# Fitting an antibody to a helix and loop of chorismate mutase

The target is a chorismate mutase from Sphingomonadaceae, an enzyme that converts chorismate to prephenate. The site is a helical face mixing charged and nonpolar side chains, followed by a short loop and the start of another helix.

Target sequence: MTDQTLAELERIRKDIESLDHDIVALVARRLDLCRAVAPLKMSAGLEAHIPHRVQLVIDRWMSHAVERGINPELMRSICGQIIAEGETLQIEKMQQAESSS

Starting antibody Fv: VH: DVQLQESGPSLVKPSQTLSLTCSVTGDSFTSGFLSWIRKFPGNRLEYMGYVNYEDRTNYNPSLKSRISITRDTSKNQYYLDLNSVTTEDTATYYCANILNSYWGQGTLVTVSA VL: DIVLTQSPATLSVTPGNSVSLSCRASQSVSTVLHWYQQKSHESPRLLIKYASTRHSGIPSRFSGSGSGTDFTLSINSVETEDFGMYFCQQIGYNHLTFGGGTKLEIK

This is the structural model for those sequences.
Amino acid sequence: MTDQTLAELERIRKDIESLDHDIVALVARRLDLCRAVAPLKMSAGLEAHIPHRVQLVIDRWMSHAVERGINPELMRSICGQIIAEGETLQIEKMQQAESSS
Amino acid sequence: DVQLQESGPSLVKPSQTLSLTCSVTGDSFTSGFLSWIRKFPGNRLEYMGYVNYEDRTNYNPSLKSRISITRDTSKNQYYLDLNSVTTEDTATYYCANILNSYWGQGTLVTVSA
Amino acid sequence: DIVLTQSPATLSVTPGNSVSLSCRASQSVSTVLHWYQQKSHESPRLLIKYASTRHSGIPSRFSGSGSGTDFTLSINSVETEDFGMYFCQQIGYNHLTFGGGTKLEIK
């Protein structure tokens, strides 16, 4: 393996690590917004899990995947897991609010 | 249930524009993207293109910029325009959300003088 | 573009026997490969999504396998209602493409 090949590999690895940081940061921000929606759902009499809204979000992520040449099944899986975590956080916040009233 | 229904003329003259409408009913269907597919005599399927929920489009290169796919979100309708048609454009035209496996019934369009 | 090649073009079978239909992609499509059935005068019907997952309401005699470039649709104990056209389709690369189809007909 040449020195140029090893150097190029290391440059790409550094770029991937930077992207990993950004991906985690964006997921964290999305989960913060999911948590913030909980009291609004309570006001509107909505559950944390709203099946048609979940499918809408998943379909939109999959549409972005198709557009960018990424496997839509991968995006469905990732999106589904992020949504599930967001719903967990909403349920916890809703339960805390009910206990306080 | 989500339903898709194609509508438009069944006969179009050569050199004219073929214009079709896909009407979508059902509460949750306006997400993702909507595709147009056609079936030629002889049972060959051809993907024509899609429009997504942000109005971005993707077209089959073989249609050489003759195609336009648009939508009207207030009516939940999607439109296919295919310019400068020839008899080779005679086909059954379908609209579909292929991510969720919803297909219209199809409409036969004949291009004939 | 990704070319999907289906073989055979026509497959004659006696009801009750089992068959396999092939779809080969010109480059990897991972598992993003669907199988459709189309009978005369009907819209395409999704059978198998993502190479191996049966769509809701599809009989268990239909199954799919494969990943990358080589995919198979299997029909165990073919029934008379199964005759018609079968298409593979990919959705993971800029635009969608269909295979040329396999006609399943009575022997």

Numbering is sequential along each chain. Antibody residues are labelled heavy or light, and all others belong to the target. Each trial edits the best design so far, called the parent. Every structure and change in binding here is computed, and none has been checked by measurement.

## The helix face and neighbouring loop

Trial 1 is heavy Asn52Asp + light Ser30Phe + light Gly92Leu. Heavy Asn52 grazes Ser63 and Glu67, while the light residues brush the loop spanning Gly69 to Pro72. The variant is a weaker predicted binder than the parent. It has no reliable pose, though an aspartate near Glu67 could cause repulsion.

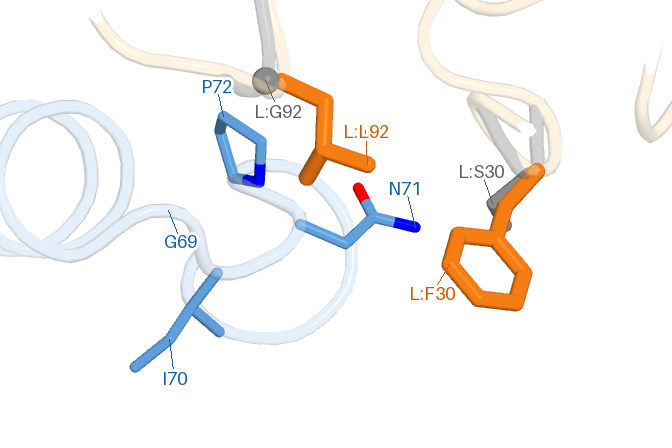
Light Gly92Leu and Ser30Phe overlaid on the parent's pose near Gly69 to Pro72, with old side chains gray, new ones orange and target residues blue. Here and below, any dashes link polar atoms that lie close in one sampled model; the discussion ignores those that don't recur across predictions.

Trial 2 is heavy Tyr53Phe + light Ile91Ser. The tyrosine rests on Arg60 and His64, hydrogen bonding to the latter, and the isoleucine skims Val66 and Pro72. In the model, the pair seems to hurt binding. With the pose uncertain, the lost hydroxyl and the lost nonpolar bulk are both suspects.

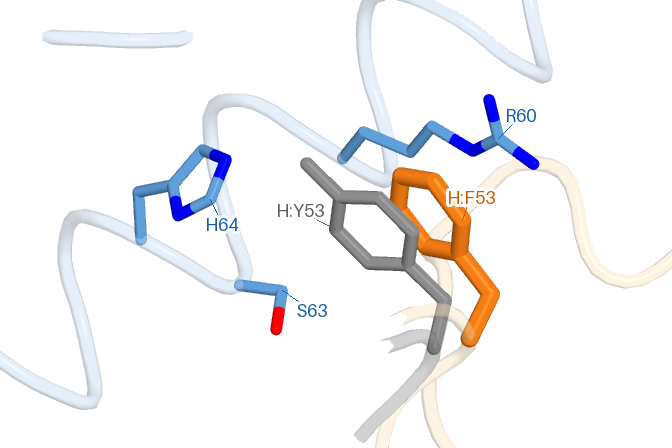
Heavy Tyr53Phe on the parent's pose, beside Arg60, Ser63 and His64.

Trial 3 is heavy Tyr50Phe + heavy Arg56Ile + heavy Asn100Ile + light Ser30His. Heavy Arg56 forms a salt bridge with Glu67, and heavy Asn100 hydrogen bonds to Asp59. Heavy Tyr50 grazes Val66 and Glu67, and light Ser30 grazes Asn71. The variant is predicted to bind less avidly than the parent. No convincing pose emerges, perhaps because two target carboxylates lose their polar partners at once.

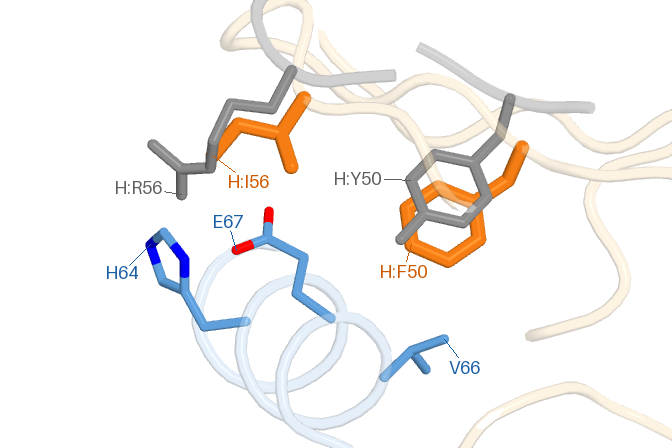
Heavy Arg56Ile and Tyr50Phe near His64, Val66 and Glu67.

Trial 4 is heavy Gly32Asn + heavy Phe33Leu + heavy Arg56Ile. The glycine skims Asp59, Arg60 and Ser63, the phenylalanine covers Ser63 and Val66, and the arginine pairs with Glu67. The edits leave predicted binding about the same, so the parent stays. Leucine keeps the ring's contacts, asparagine hydrogen bonds to Ser63, and heavy Tyr50 settles against Glu67. These gains may offset the loss of the salt bridge and of heavy Asn100's bond to Asp59.

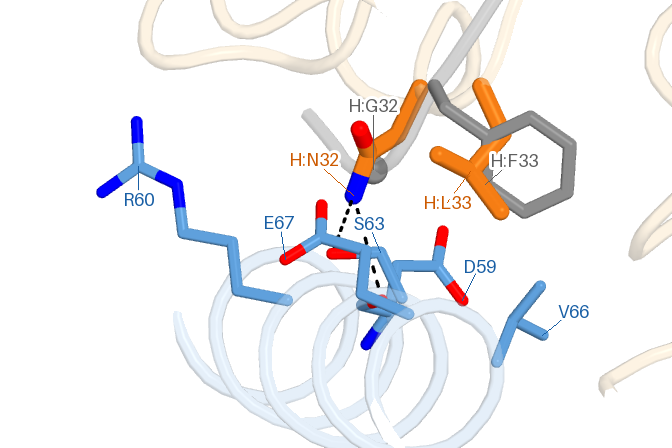
Heavy Phe33Leu and Gly32Asn beside Asp59, Arg60, Ser63 and Val66.

Trial 5 is heavy Ser28Leu + heavy Phe33Val. The serine just reaches His52, and the phenylalanine lies on Ser63 and Val66. For computed binding, the combination is harmful. The pose is unresolved, but valine may be too short to cover a patch that leucine can reach.

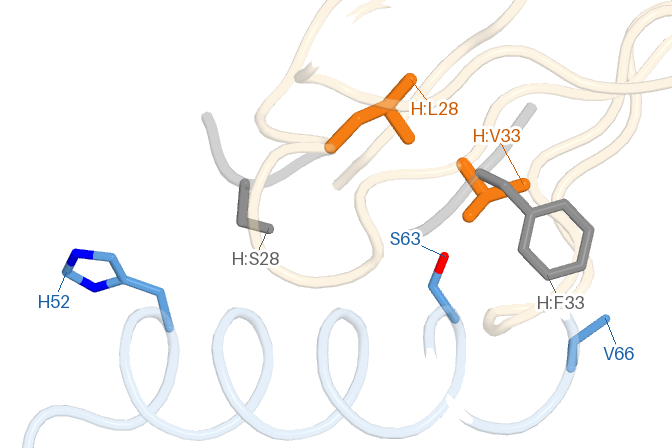
Heavy Phe33Val and Ser28Leu on the parent's pose, with His52, Ser63 and Val66.

## The two ends of the site

Trial 6 is heavy Thr30Asp + light Gly92Leu. The threonine has no lasting contact, and the glycine only brushes Gly69, Ile70 and Pro72. According to the prediction, the variant binds far better than the parent, and it becomes the new parent. Aspartate forms a salt bridge with Arg60, while leucine packs against Ile70. Both matches make chemical sense, but their contributions cannot be separated. The same leucine appeared in trial 1, so the accompanying edits matter.

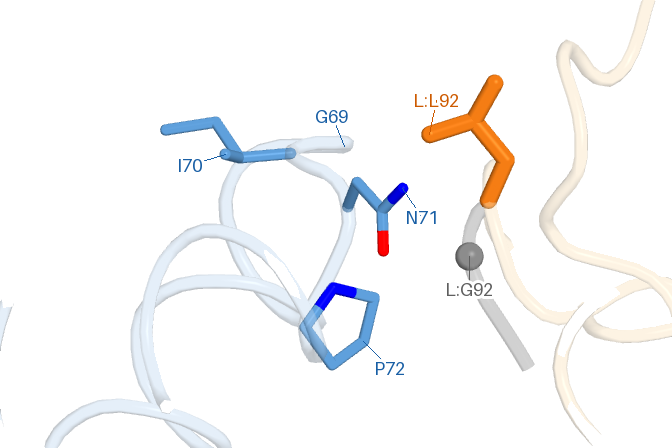
Light Gly92Leu beside Gly69, Ile70, Asn71 and Pro72.

Trial 7 is heavy Ser28Gly + heavy Arg56Lys. The serine now makes no steady contact, while the arginine lies against Glu67 in a salt bridge. The variant is a weaker binder in the model. Lysine preserves both interactions and glycine adds none, so the contacts do not explain the drop.

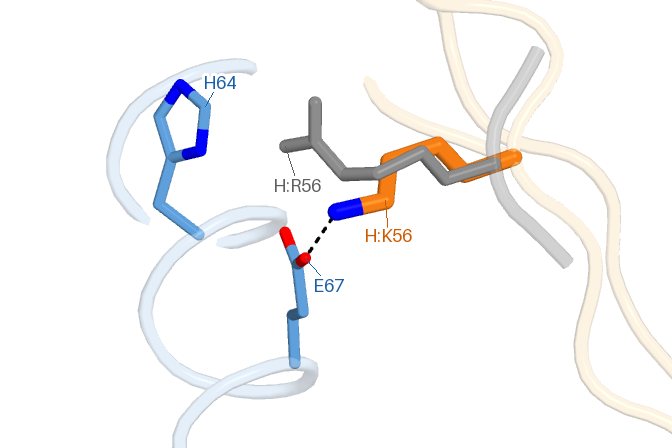
Heavy Arg56Lys near His64 and Glu67.

Trial 8 is heavy Gly32Ala + light Val32Leu. The glycine sits close to Asp59, Arg60 and Ser63, and the valine rests on Asn71. The pair seems to hurt predicted binding badly, and no dependable pose remains. Crowding is possible, although heavy position 32 accepted the larger asparagine in trial 4.

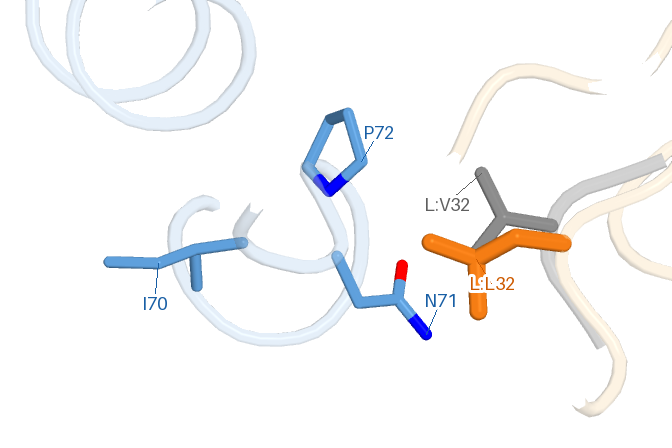
Light Val32Leu on the parent's pose, beside Ile70, Asn71 and Pro72.

Trial 9 is light Val32Ser + light Tyr50His. The valine contacts Asn71, and the tyrosine covers Pro72 and Glu73. The variant is expected to bind far less avidly than the parent. Its placement is uncertain, but smaller, more polar side chains may cover this corner poorly.

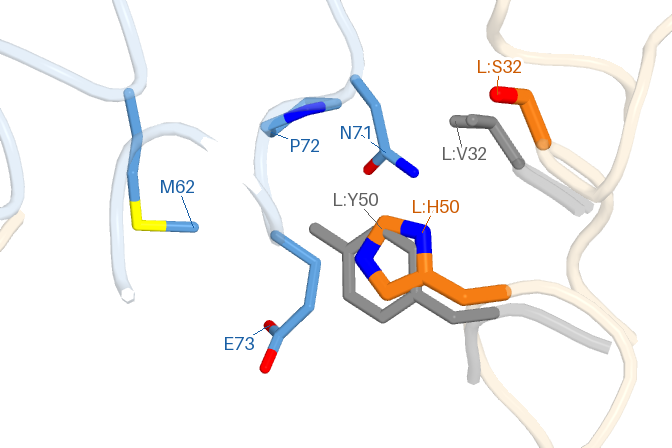
Light Tyr50His and Val32Ser on the parent's pose, near Asn71, Pro72 and Glu73.

## Around Arg60, His64 and Glu67

Trial 10 is heavy Ser28Asp + heavy Tyr53His + light Tyr93Arg. Only heavy Tyr53 has steady contacts, packing on Arg60 and His64 and hydrogen bonding to the histidine. The edits make modelled binding weaker. The new histidine holds only Arg60, and the new charged residues find no partners. Heavy Phe33 also leaves Val66, and heavy Glu54 approaches Glu67. Reduced packing and like-charge repulsion are plausible causes.

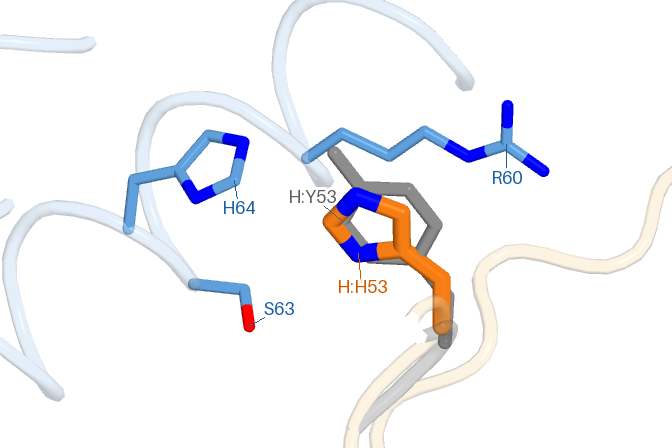
Heavy Tyr53His beside Arg60, Ser63 and His64.

Trial 11 is heavy Asn52Tyr + light Thr31Glu. The asparagine grazes Ser63 and Glu67, and the threonine grazes Asn71. For predicted binding, the pair is very harmful. There is no trustworthy pose to inspect, though tyrosine may be too bulky so near the helix.

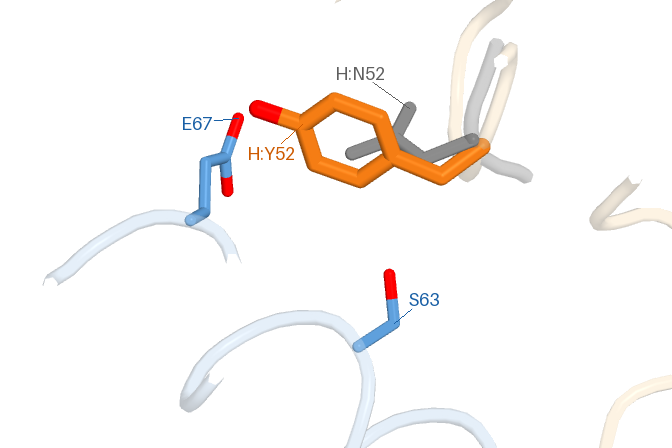
Heavy Asn52Tyr on the parent's pose, next to Ser63 and Glu67.

Trial 12 is heavy Asp30Trp + heavy Tyr50Phe + light Asn94Lys. The aspartate pairs with Arg60, while the other two skim Val66 and Glu67. According to the prediction, the variant binds far worse than the parent and lacks a settled pose. Tryptophan cannot supply the salt bridge, which is one possible cause among three edits.

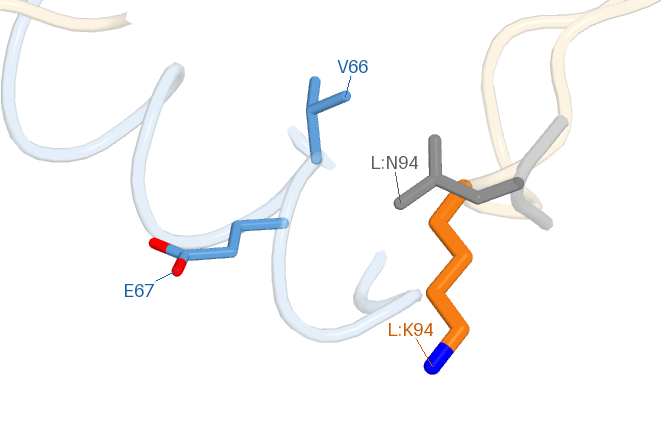
Light Asn94Lys near Val66 and Glu67.

Trial 13 is heavy Gly32Asp + heavy Tyr50Asn + heavy Tyr53Phe + light Leu92Thr. Heavy Gly32 borders Asp59, Arg60 and Ser63, and heavy Tyr50 borders Val66 and Glu67. Heavy Tyr53 engages Arg60 and His64, and light Leu92 rests on Ile70. The variant is a far weaker predicted binder. No clear pose results, but placing an acid near Asp59 and shrinking Ile70's partner could both be costly.

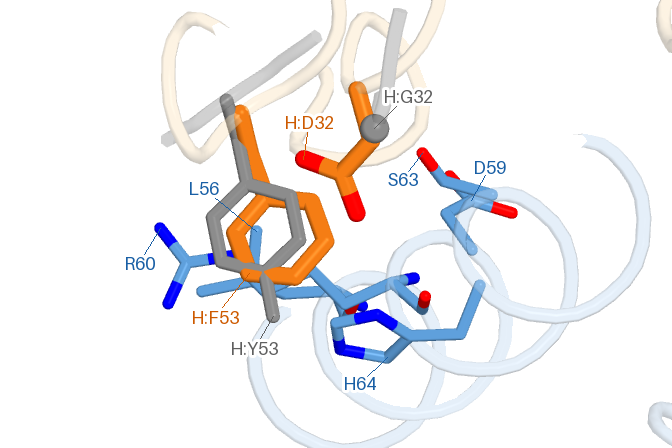
Heavy Tyr53Phe and Gly32Asp on the parent's pose, near Asp59, Arg60, Ser63 and His64.

Trial 14 is heavy Phe33Leu + heavy Leu34Trp + heavy Asn52Ser + heavy Tyr53Phe. Heavy Phe33 covers Ser63 and Val66, heavy Leu34 has no steady contact, heavy Asn52 grazes Ser63 and Glu67, and heavy Tyr53 holds Arg60 and His64. In the model, the set seems to help binding, and it is carried forward.

The new leucine extends its contacts to Glu67, and the new phenylalanine adds Ser63 while giving up the hydrogen bond. Tryptophan stays off the target, and serine just brushes Glu67. Nearby, heavy Ser31 gains packing on Arg60, heavy Tyr50 on Glu67 and heavy Leu99 on Ser63. This broader fit may outweigh the loss of heavy Arg56's packing and heavy Asn100's bond to Asp59. It also suggests that the missing hydroxyl alone does not explain trials 2 and 13.

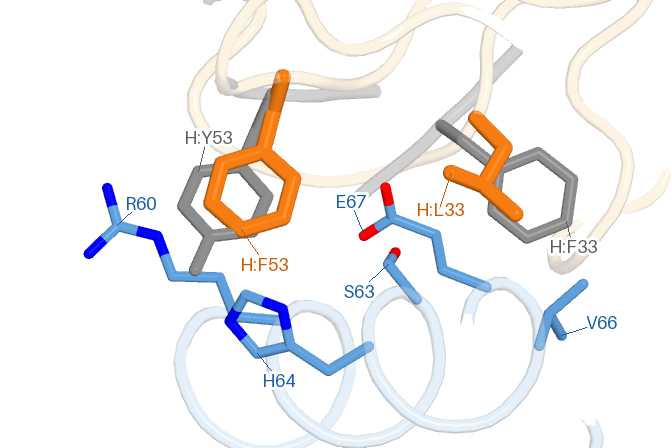
Heavy Tyr53Phe and Phe33Leu against Arg60, Ser63, His64, Val66 and Glu67.

Trial 15 is heavy Ser31Ala + heavy Glu54Ser + light Tyr50His. The serine lies on Asp59 and Arg60, the glutamate grazes His64, and the tyrosine covers Pro72 and Glu73. The variant is predicted to bind less avidly than the parent. Alanine keeps its contacts, heavy Ser52 and Ser54 hydrogen bond to Glu67, and histidine bonds to Glu73 but leaves Pro72. Heavy Leu33 loses Glu67 and heavy Leu99 loses Val66, while heavy Arg56 regains packing on Glu67 but nears Arg68. The new hydrogen bonds apparently cannot repay the lost packing and the repulsion.

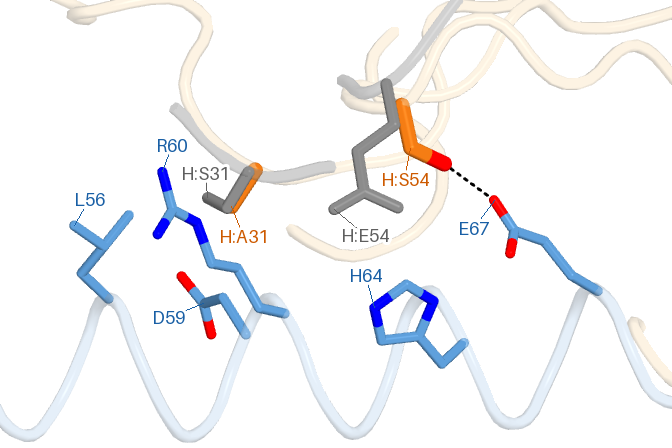
Heavy Ser31Ala and Glu54Ser near Asp59, Arg60, His64 and Glu67.

## The third loop of each chain

Trial 16 is heavy Asp27Ser + heavy Phe29Met + heavy Leu99Ile. The first two have no steady contacts, while the leucine sits on Met62, Ser63 and Val66. The edits make computed binding stronger, giving a new parent. Isoleucine trades Val66 for Asp59, and heavy Asp30 loses a contact with Leu56. The branched side chain may fit the helix better, but the other two edits, still off the target, could act through loop shape.

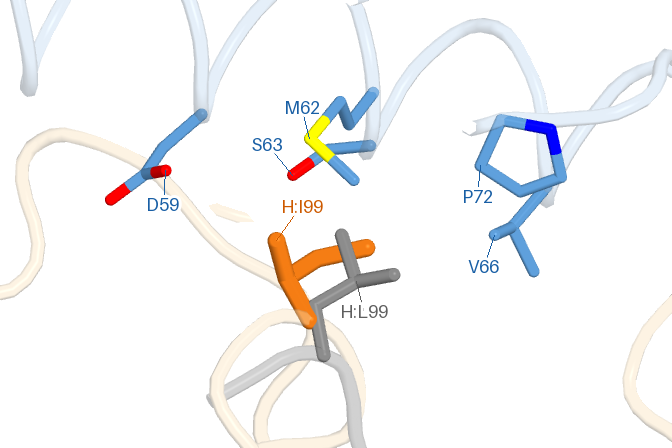
Heavy Leu99Ile beside Asp59, Met62, Ser63 and Val66.

Trial 17 is heavy Asn100Ser + light Leu92Ala. In this parent, the asparagine again hydrogen bonds to Asp59, and the leucine packs against Ile70. For predicted binding, the pair is harmful. Serine loses its hold and alanine only grazes Gly69, although light Asn94 gains contact with Glu67. Both replacements are probably too short to reach the old partners.

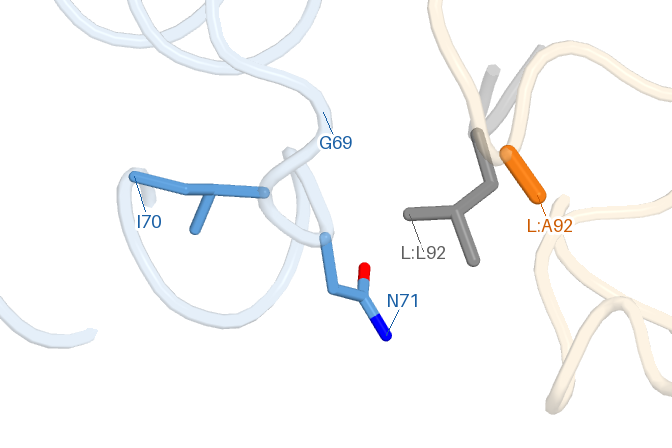
Light Leu92Ala beside Gly69, Ile70 and Asn71.

## What the target wants

The best design comes from trial 16 and also carries the edits of trials 6 and 14. It has a confidently modelled interface and is predicted to bind far better than the start.

Final sequence: VH: DVQLQESGPSLVKPSQTLSLTCSVTGSSMDSGLWSWIRKFPGNRLEYMGYVSFEDRTNYNPSLKSRISITRDTSKNQYYLDLNSVTTEDTATYYCANIINSYWGQGTLVTVSA VL: DIVLTQSPATLSVTPGNSVSLSCRASQSVSTVLHWYQQKSHESPRLLIKYASTRHSGIPSRFSGSGSGTDFTLSINSVETEDFGMYFCQQILYNHLTFGGGTKLEIK

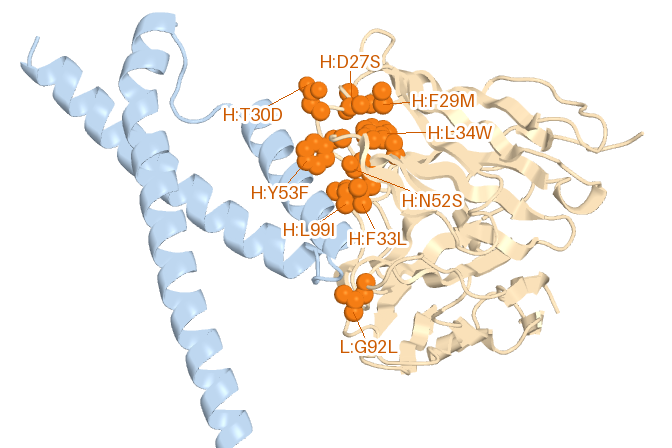
The final complex, with the target pale blue, the antibody pale orange and side chains that differ from the start as orange spheres.

The predictions favor nonpolar coverage of the helix: heavy Leu33 over Ser63, Val66 and Glu67, heavy Phe53 over Arg60, Ser63 and His64, and heavy Ile99 over Asp59, Met62 and Ser63. Further along, they favor light Leu92 against Ile70, with light Val32 and Tyr50 covering Asn71 to Glu73.

Polar partners complete the fit. Heavy Asn100 bonds to Asp59, and heavy Arg56 pairs with Glu67 while heavy Tyr50 packs against it. Heavy Asp30 is favored near Arg60, though the final model shows a backbone hydrogen bond there in place of the earlier salt bridge. Heavy Ser31 packs alongside, and the backbone of heavy Gly32 bonds to Ser63.

The predictions argue against acids near Asp59 or Glu67, bulk at heavy 52, histidine at heavy 53 or light 50, shortening light Leu92, and trading packing for hydrogen bonds. Every trial combines edits, so these preferences are inferences from combinations.